# Designing a nanobody against an expansin-like CBD domain

The target is an expansin-like CBD domain-containing protein from Mesangiospermae.

Target sequence: VNHVRVPCKYPGVNIAFRVDQGANPFYFKTLIEFEDDDGDLKAVALKEAGSGAWTPMAQDWGALWRLNNGRRLRAPFSLRLTSDSGRKLVVNNVIPANWKAGATYRSLVNYP

Starting nanobody, numbered sequentially along the chain: EVQLVESGGGLVQAGGSLRLSCVASGIPISILQLAWYRQPPGNERDWVATIVGDVTDYADSVKGRFTVSRDNAKNTLYLQMNSLEPEDTATYYCWDMDREIWGQGTLVTVSS

Co-folded model of the target and the binder:
């Protein structure tokens, strides 16, 4: 796998957000899977509905990312994904207000 | 070291009530962030209810029927289950969200 990206623009990436079966409104955990891409992430942050702030998520295991900060998390959630190369993807409102543990939410996003 | 021990499970007829207990040791329950989960036979664990401080929240399937509470003097978390249905049959677990510590579980069987 080539670690140096060529100058041409990358096509859109399909991302699946598989909400962990153990998630609840105070404990959000999701598997983040890139379809057909090496999706290694060095950081993930979550933005709650009505907030201007991005809160860092903890990496539990592999592609599992978690946020539990002692407060009810207000959906919908936007996620900001930072790749190993430092490039950021923002996926707005991908986790809807009525989200359920065990559900999968998908998005097609372009690198900026 | 924090330990959680559930009790109060058993066989109950549909429409009946049951109160589960989760006794904490090693730390005052008042400062724990706690949840109830259940694992139906052959299925994954599902979130039931959470209590953090004075704030509670419930899965849609149990709202209005289940109530979570604490008794700080007994260091015990309770789950009061009313209007039980066969679909409530499961092993019920209490869970410390910060330390990710599970109790051993208590089996609830609801007969039709």
């Amino acid at each position: 796998v080539n670690h140096v990206r060529v100058p041409c623009k990358y096509p859109g990436v399909n991302i699946a957000f598989r909400v962990d079966q153990g998630a609840n409104p105070f404990y959000f955990k999701t598997l983040i899977e890139f379809e057909d891409d090496d999706g290694d992430l060095k950081a993930v942050a979550l933005k709650e509905a009505g907030s201007g702030a991005w809160t860092p998520m903890a990496q539990d295991w592999g592609a599992l990312w978690r946020l539990n900060n002692g407060r009810r998390l207000r959906a919908p959630f936007s996620l900001r994904l930072t790749s190993d190369s430092g490039r950021k993807l923002v996926v707005n409102n991908v986790i809807p207000a009525n989200w359920k543990a065990g559900a999968t939410y998908r998005s097609l996003v372009n690198y900026p | 070291e924090v330990q959680l021990v559930e009790s109060g499970g058993g066989l109950v007829q549909a429409g009946g009530s049951l109160r589960l207990s989760c006794v904490a040791s090693g730390i005052p329950i008042s400062i724990l962030q706690l949840a109830w989960y259940r694992q139906p036979p052959g299925n994954e664990r599902d979130w039931v209810a959470t209590i953090v401080g004075d704030v509670t929240d419930y899965a849609d399937s149990v709202k209005g029927r289940f109530t979570v509470s604490r008794d700080n003097a007994k260091n015990t978390l309770y789950l009061q289950m009313n209007s039980l249905e066969p679909e409530d049959t499961a092993t019920y677990y209490c869970w410390d969200m910060d330390r990710e510590i599970w109790g051993q579980g208590t089996l609830v069987t609801v007969s039709s």

All structures and effects on binding described here are computed, not measured, and reflect how a structure prediction model judges the interface.

## CDR3 and CDR1, near target Y27 and G70

Q: Binder W95, in CDR3, rests against target Y27. What does W95V do to the starting design?

A: The mutation is predicted to diminish binding. The model finds no reliable placement for the variant, so its contacts cannot be read. Valine is much smaller than tryptophan and probably cannot replace the broad ring surface offered to Y27. W95 stays.

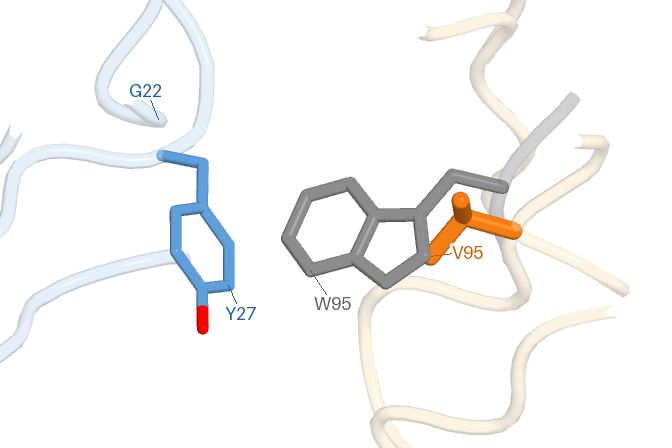
W95V beside target G22 and Y27, with the old side chain in gray, the new one in orange and target residues in blue. Here and below, any dashes link polar atoms that lie close in one sampled model; the discussion ignores those that don't recur across predictions.

Q: In CDR1, binder Q33 only grazes target G70. How does Q33N fare?

A: It ranks better than the starting design and is carried forward. N33 makes no consistent contact with the target, so the contacts do not explain the gain. One possibility is that the shorter amide fits more easily at the edge of the interface.

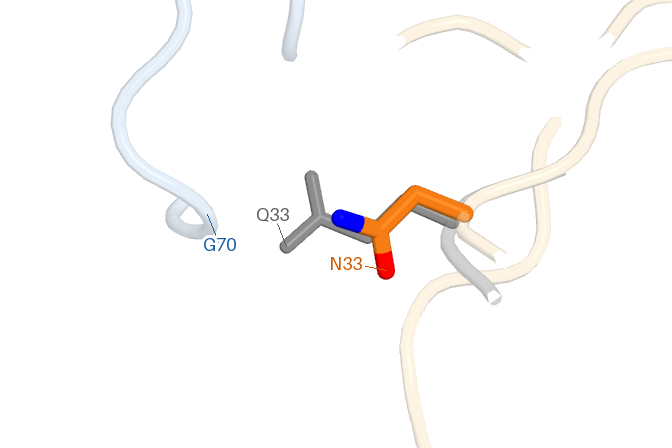
Q33N with target G70.

## CDR2, facing target F26 and R72

Q: Binder V55 lies against the ring of target F26. What happens when V55I is added to the best design so far, which carries Q33N?

A: The change is predicted to be tolerated, with about the same ranking. I55 touches F26 just as valine does, and its extra carbon appears to add nothing useful. V55 is kept.

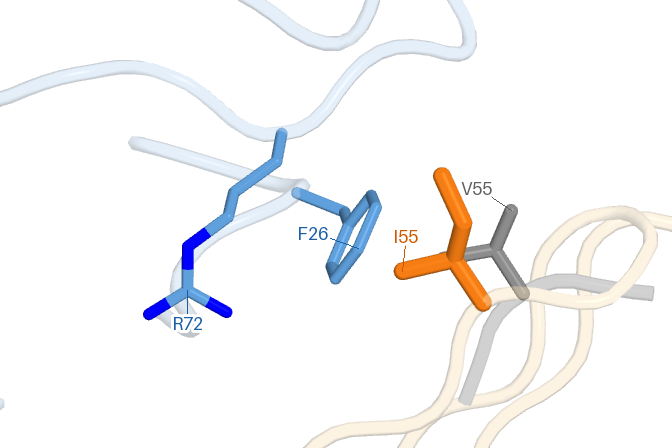
V55I with target F26 and R72.

Q: Binder V52 also leans on target F26. What is the effect of V52L?

A: This variant ranks far worse. L52 still meets F26 and reaches target G70, while binder E100 comes to lie against target Y27. However, binder D46 loses its hydrogen bond to target Q21, and binder D57 no longer nestles against target R72. The longer side chain may shift how the whole nanobody sits, so V52 remains.

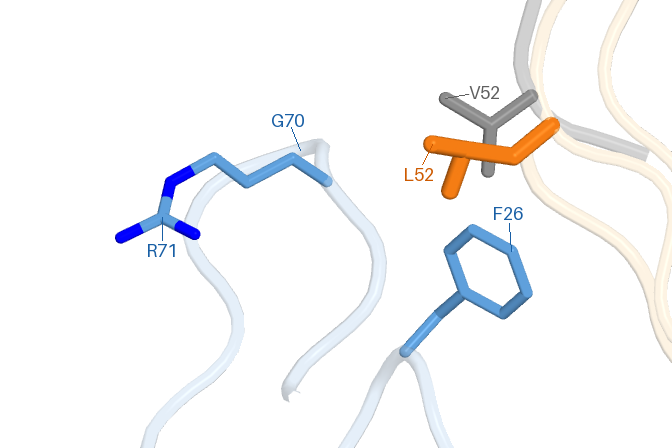
V52L with target F26, G70 and R71.

Q: Binder D57 sits against target R72 and forms a salt bridge with it. What follows from D57Y?

A: The mutation is predicted to be very damaging, and the model cannot settle on a bound arrangement. Tyrosine removes the negative charge that pairs with the arginine and adds a bulky ring. Either could be responsible. The design keeps D57.

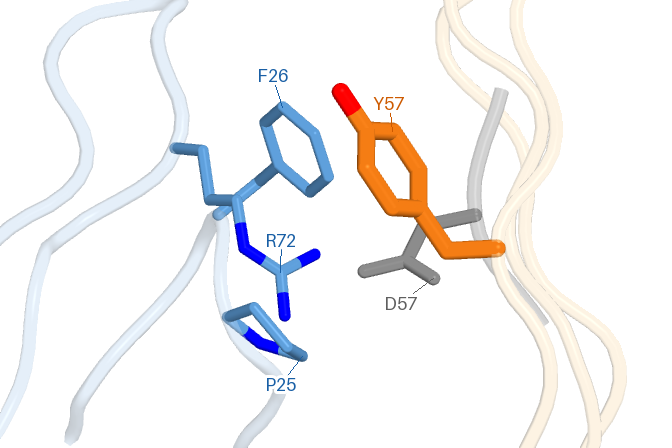
D57Y with target P25, F26 and R72.

Q: Binder position 55 still holds a valine in contact with target F26. How does V55D compare?

A: It is predicted to boost binding, and the design with Q33N and V55D becomes the best so far. D55 keeps the F26 contact and adds a salt bridge to target R72. Elsewhere, binder D57 gains contact with target P25, and binder E44 loses contact with target Q21.

The likely advantage is that aspartate is short enough to fit beside the ring while offering the arginine another acidic partner. A position that touches a hydrophobic residue need not be hydrophobic itself when a charged neighbor is within reach.

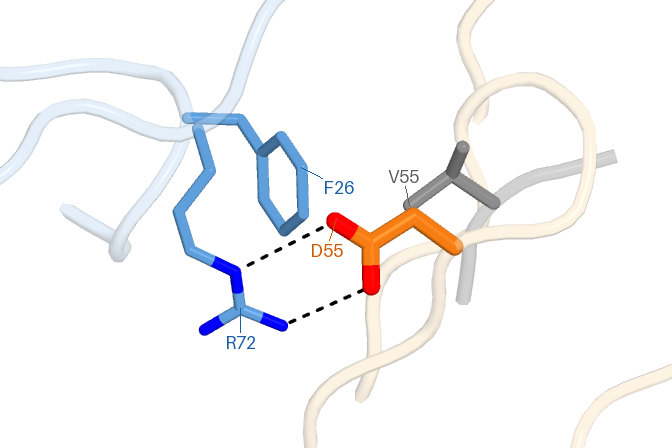
V55D with target F26 and R72.

Q: Binder D55 now touches target F26 and pairs with target R72. What does D55F do?

A: By the model, this variant is much less likely to bind. F55 only brushes F26, and the salt bridge is gone. The backbone hydrogen bond from binder T56 to R72 also disappears, as does the contact between binder D57 and target P25. A new salt bridge between binder E100 and target K29 does not make up the difference. The ring seems to give up the charge pairing without finding a useful stack, and D55 is retained.

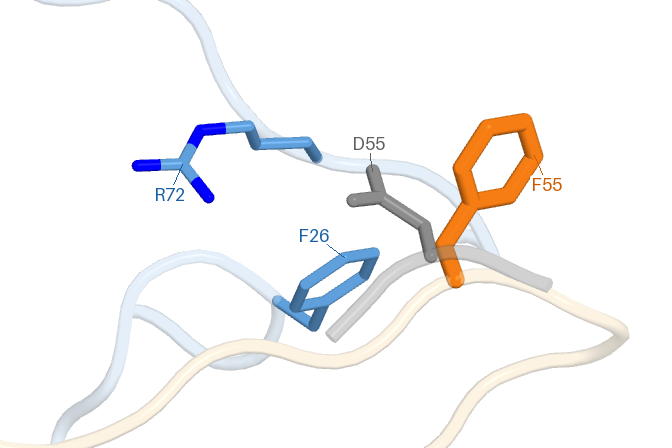
D55F with target F26 and R72.

## The CDRs along target P25 to Y27 and N68 to R72

Q: Binder M97, in CDR3, spans target F26 and Y27. Does M97L change the prediction?

A: Hardly at all: the variant ranks about level with the best design so far. L97 holds on to Y27 but no longer touches F26, which suggests that this particular F26 contact is dispensable. With no clear gain, M97 stays.

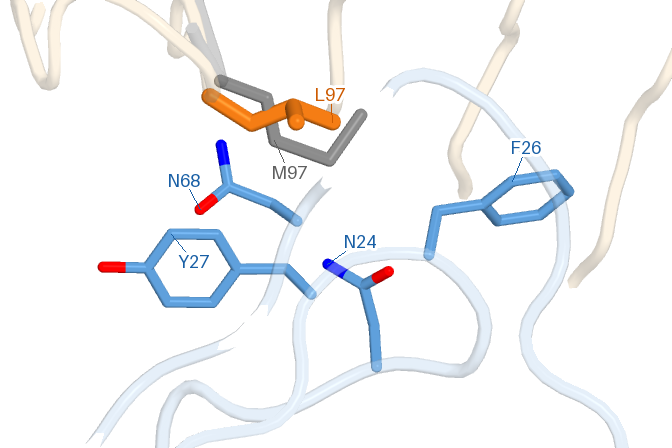
M97L with target N24, F26, Y27 and N68.

Q: Binder D57 touches target P25 and makes a salt bridge with target R72. What comes of D57I?

A: The substitution is computed to be strongly unfavorable. I57 lies against target P25, F26 and R72, so it is well surrounded, but it cannot form the salt bridge. Together with the tyrosine result, this suggests that charge matters more here than nonpolar contact, even with binder D55 nearby. D57 is kept.

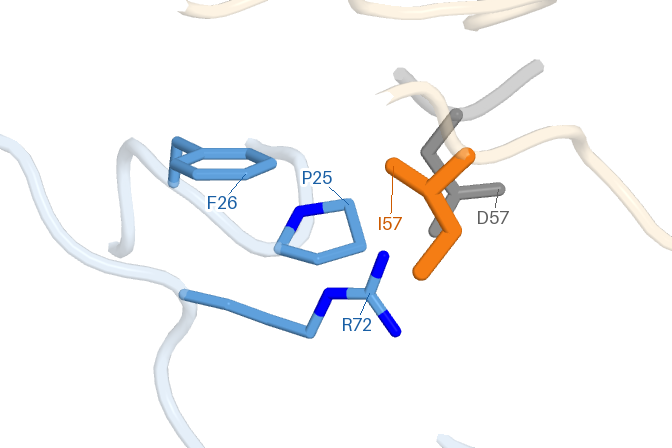
D57I with target P25, F26 and R72.

Q: In the best design so far, binder N33 makes only glancing contact with target G70. How does N33K perform?

A: It ranks worse, so N33 remains. K33 presses more fully against G70, and binder E44 regains target Q21, but binder D57 loses target P25. Both glutamine and lysine rank below asparagine here, so a shorter side chain may suit the space. A positive charge may also be unwelcome near target R71 and R72.

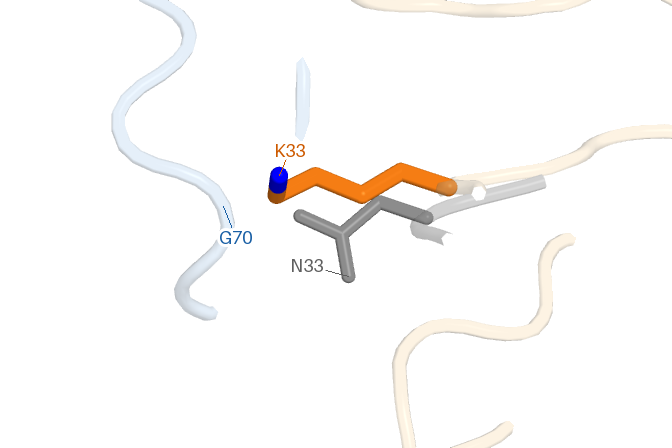
N33K with target G70.

Q: Binder D98, in CDR3, forms a hydrogen bond with target N68. What is the result of D98L?

A: The model considers this variant less likely to bind. L98 rests against N68, and the backbone of binder M97 picks up a hydrogen bond to that residue. Leucine's side chain cannot hydrogen bond, however, and the amide of N68 probably prefers a polar partner. D98 is left in place.

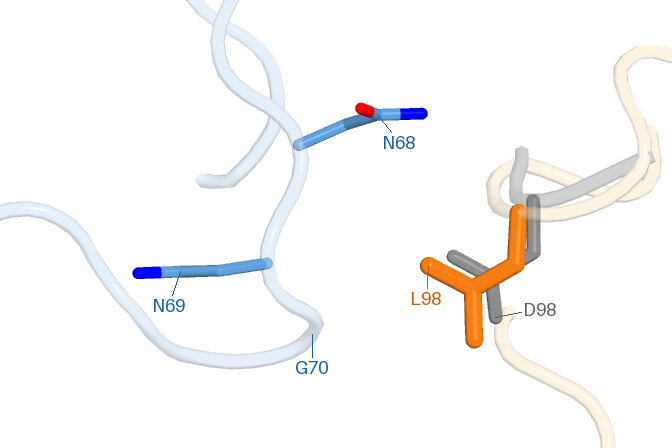
D98L with target N68, N69 and G70.

## The CDR2 positions beside target R72

Q: Binder D55 contacts target F26 and is salt-bridged to target R72. What happens with D55T?

A: The mutation is predicted to diminish binding sharply. T55 keeps the F26 contact but lacks the salt bridge, and the rest of the interface rearranges. Binder E44 gains a hydrogen bond to target Q21, binder V52 reaches target G70, and binder E100 pairs with target K29. Meanwhile, the links from binder D46 to target Q21, binder D57 to target P25 and binder D60 to target K100 are lost.

Threonine is close to aspartate in size, so being small and polar seems insufficient, and the charge is probably what counts. D55 stays.

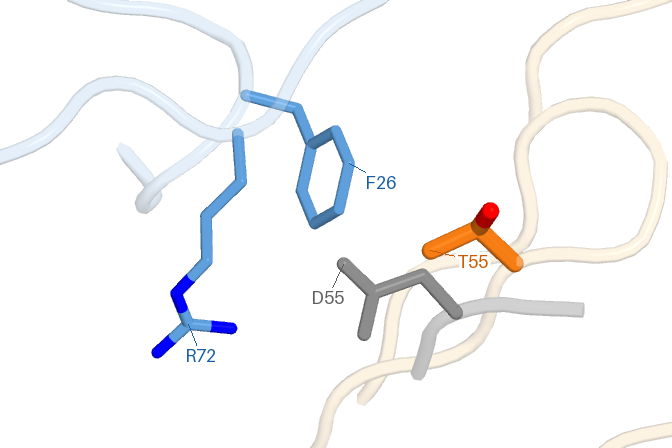
D55T with target F26 and R72.

Q: Starting again from binder D55, with its F26 contact and R72 salt bridge on the target, what does D55Y do?

A: It ranks far worse, and the model gives no trustworthy pose for the complex. Like phenylalanine, tyrosine is large and uncharged, and its hydroxyl apparently cannot stand in for a carboxylate. The aspartate is retained.

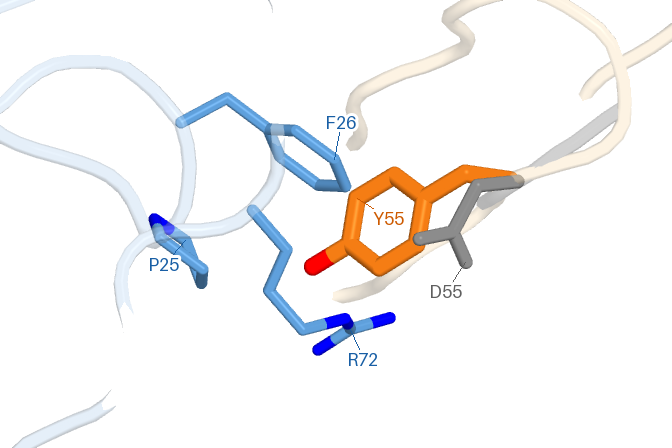
D55Y, laid onto the earlier design's pose, with target P25, F26 and R72.

Q: Binder D57 lies against target P25 and pairs with target R72. How does D57Y fare now that position 55 is also an aspartate?

A: Once more it is predicted to be highly damaging, with no dependable docking arrangement. The acid at position 55 does not rescue the variant, which suggests that the two aspartates are not simply spares for each other. D57 remains.

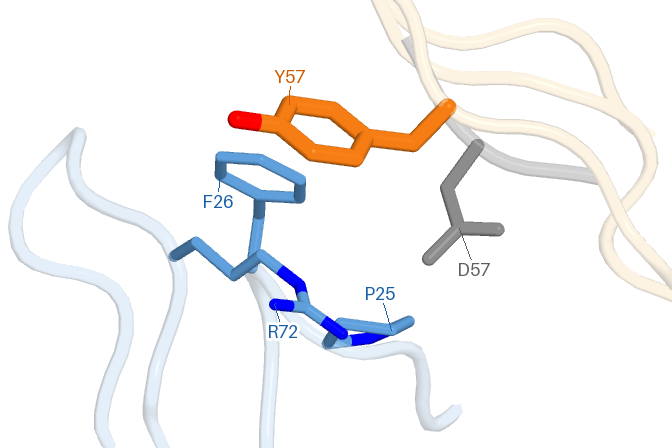
D57Y with target P25, F26 and R72.

## The side chains around target F26

Q: Binder M97 lies across target F26 and Y27. What is the effect of M97I?

A: This change is computed to be very unfavorable, and M97 is kept. I97 touches Y27 but not F26. The tolerated leucine has the same contacts, so they do not explain the difference. Shape may be the cause: isoleucine branches right next to the backbone, whereas methionine and leucine do not, and this could crowd neighbors or strain CDR3.

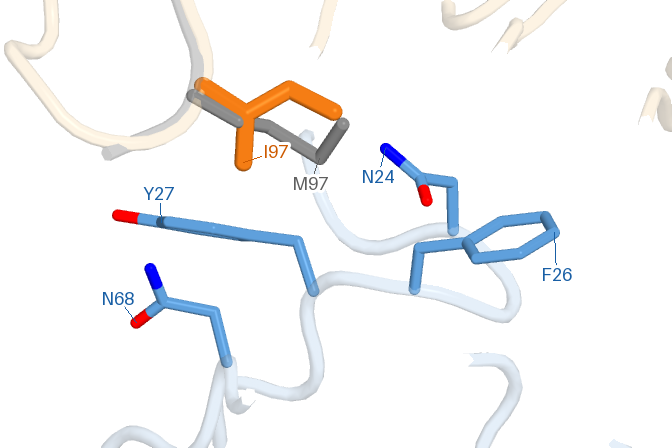
M97I with target N24, F26, Y27 and N68.

Q: Binder V52 sits against target F26. What does V52F bring?

A: The variant is far less likely to bind, by the model, which cannot place it on the target with confidence. As with leucine, the likely problem is too much bulk for the available space. V52 stays.

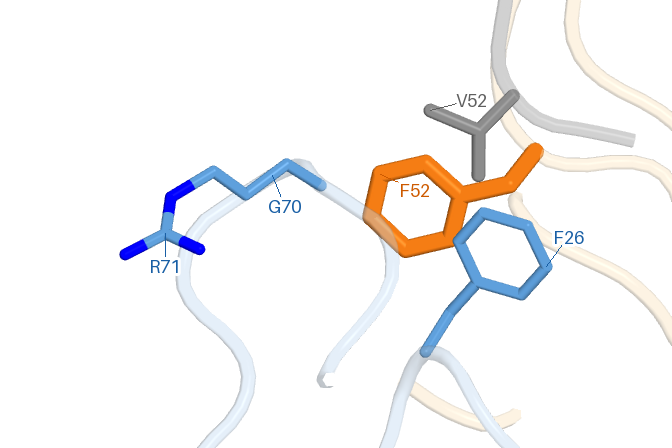
V52F with target F26, G70 and R71.

Q: Binder T50, in CDR2, also contacts target F26. How does T50A compare?

A: It is predicted to be advantageous and joins Q33N and V55D in the best design so far. A50 still touches F26, while binder V52 gains contact with target G70 and binder E44 with target Q21. Trimming the side chain to a methyl group may let the ring settle more closely into CDR2, without a hydroxyl beside it.

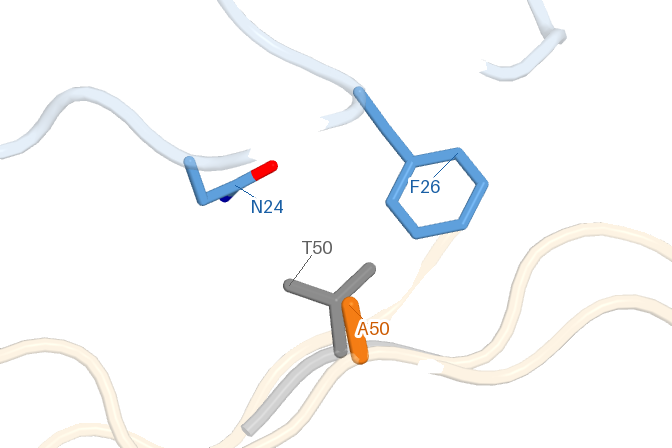
T50A with target N24 and F26.

Q: With A50 in place, binder V52 touches both target F26 and G70. What does V52L do in this setting?

A: It ranks worse than the best design so far. L52 touches the same target residues, and the backbone of binder M97 gains a hydrogen bond to target N68. However, binder D98 loses its own hydrogen bond to N68, and binder D57 is no longer snug against target R72. The penalty is milder than in the earlier V52L trial, but leucine still seems too long for the site. V52 is retained.

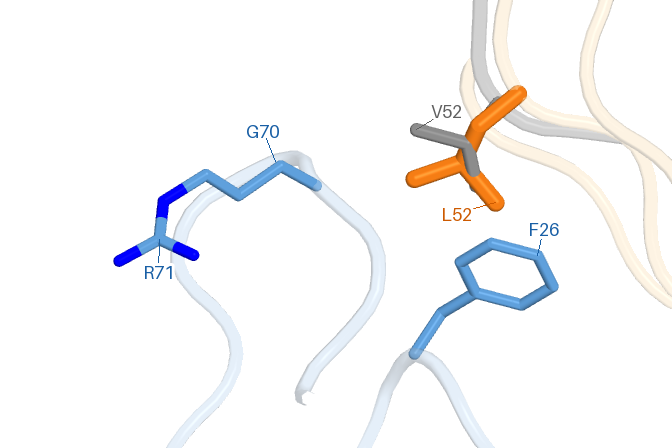
V52L with target F26, G70 and R71.

## What this target wants from a binder

The best design overall carries Q33N, T50A and V55D. It ranks far better than the starting nanobody, and its interface is predicted with confidence.

Final sequence: EVQLVESGGGLVQAGGSLRLSCVASGIPISILNLAWYRQPPGNERDWVAAIVGDDTDYADSVKGRFTVSRDNAKNTLYLQMNSLEPEDTATYYCWDMDREIWGQGTLVTVSS

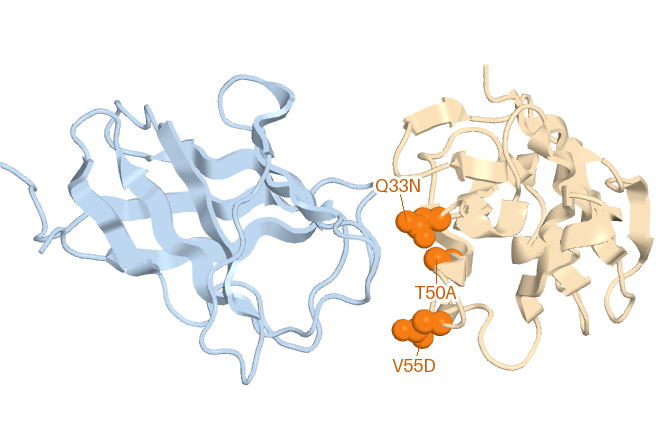
The whole final complex, with the target in pale blue, the binder in pale orange and the side chains that differ from the start as orange spheres.

The predictions favor compact CDR2 side chains around target F26, namely alanine at binder position 50 and valine at 52. Beside target R72 they favor aspartate at both 55 and 57, each forming a salt bridge, while the backbone of binder T56 adds a hydrogen bond.

In CDR3, the model favors tryptophan at 95 against target Y27, methionine or leucine at 97, and aspartate at 98 as a hydrogen-bond partner for target N68. In CDR1, it prefers the short, neutral asparagine at 33, though no direct contact accounts for this.

Other modelled contacts support the interface but are untested by mutation. Binder Y37, E44, D46 and W47 meet the target loop from Q21 to P25, and binder D60 pairs with target K100. Binder E100 hydrogen bonds to target Y27 and pairs with target R66, although it lies close to the like charge of target D60.

The predictions argue against enlarging binder position 52, removing the acid at 55 or 57, or placing aromatic rings at any of those three sites. They also disfavor valine at 95, isoleucine at 97, leucine at 98 and lysine at 33. On this surface, matching size and charge is expected to help binding more than adding hydrophobic bulk.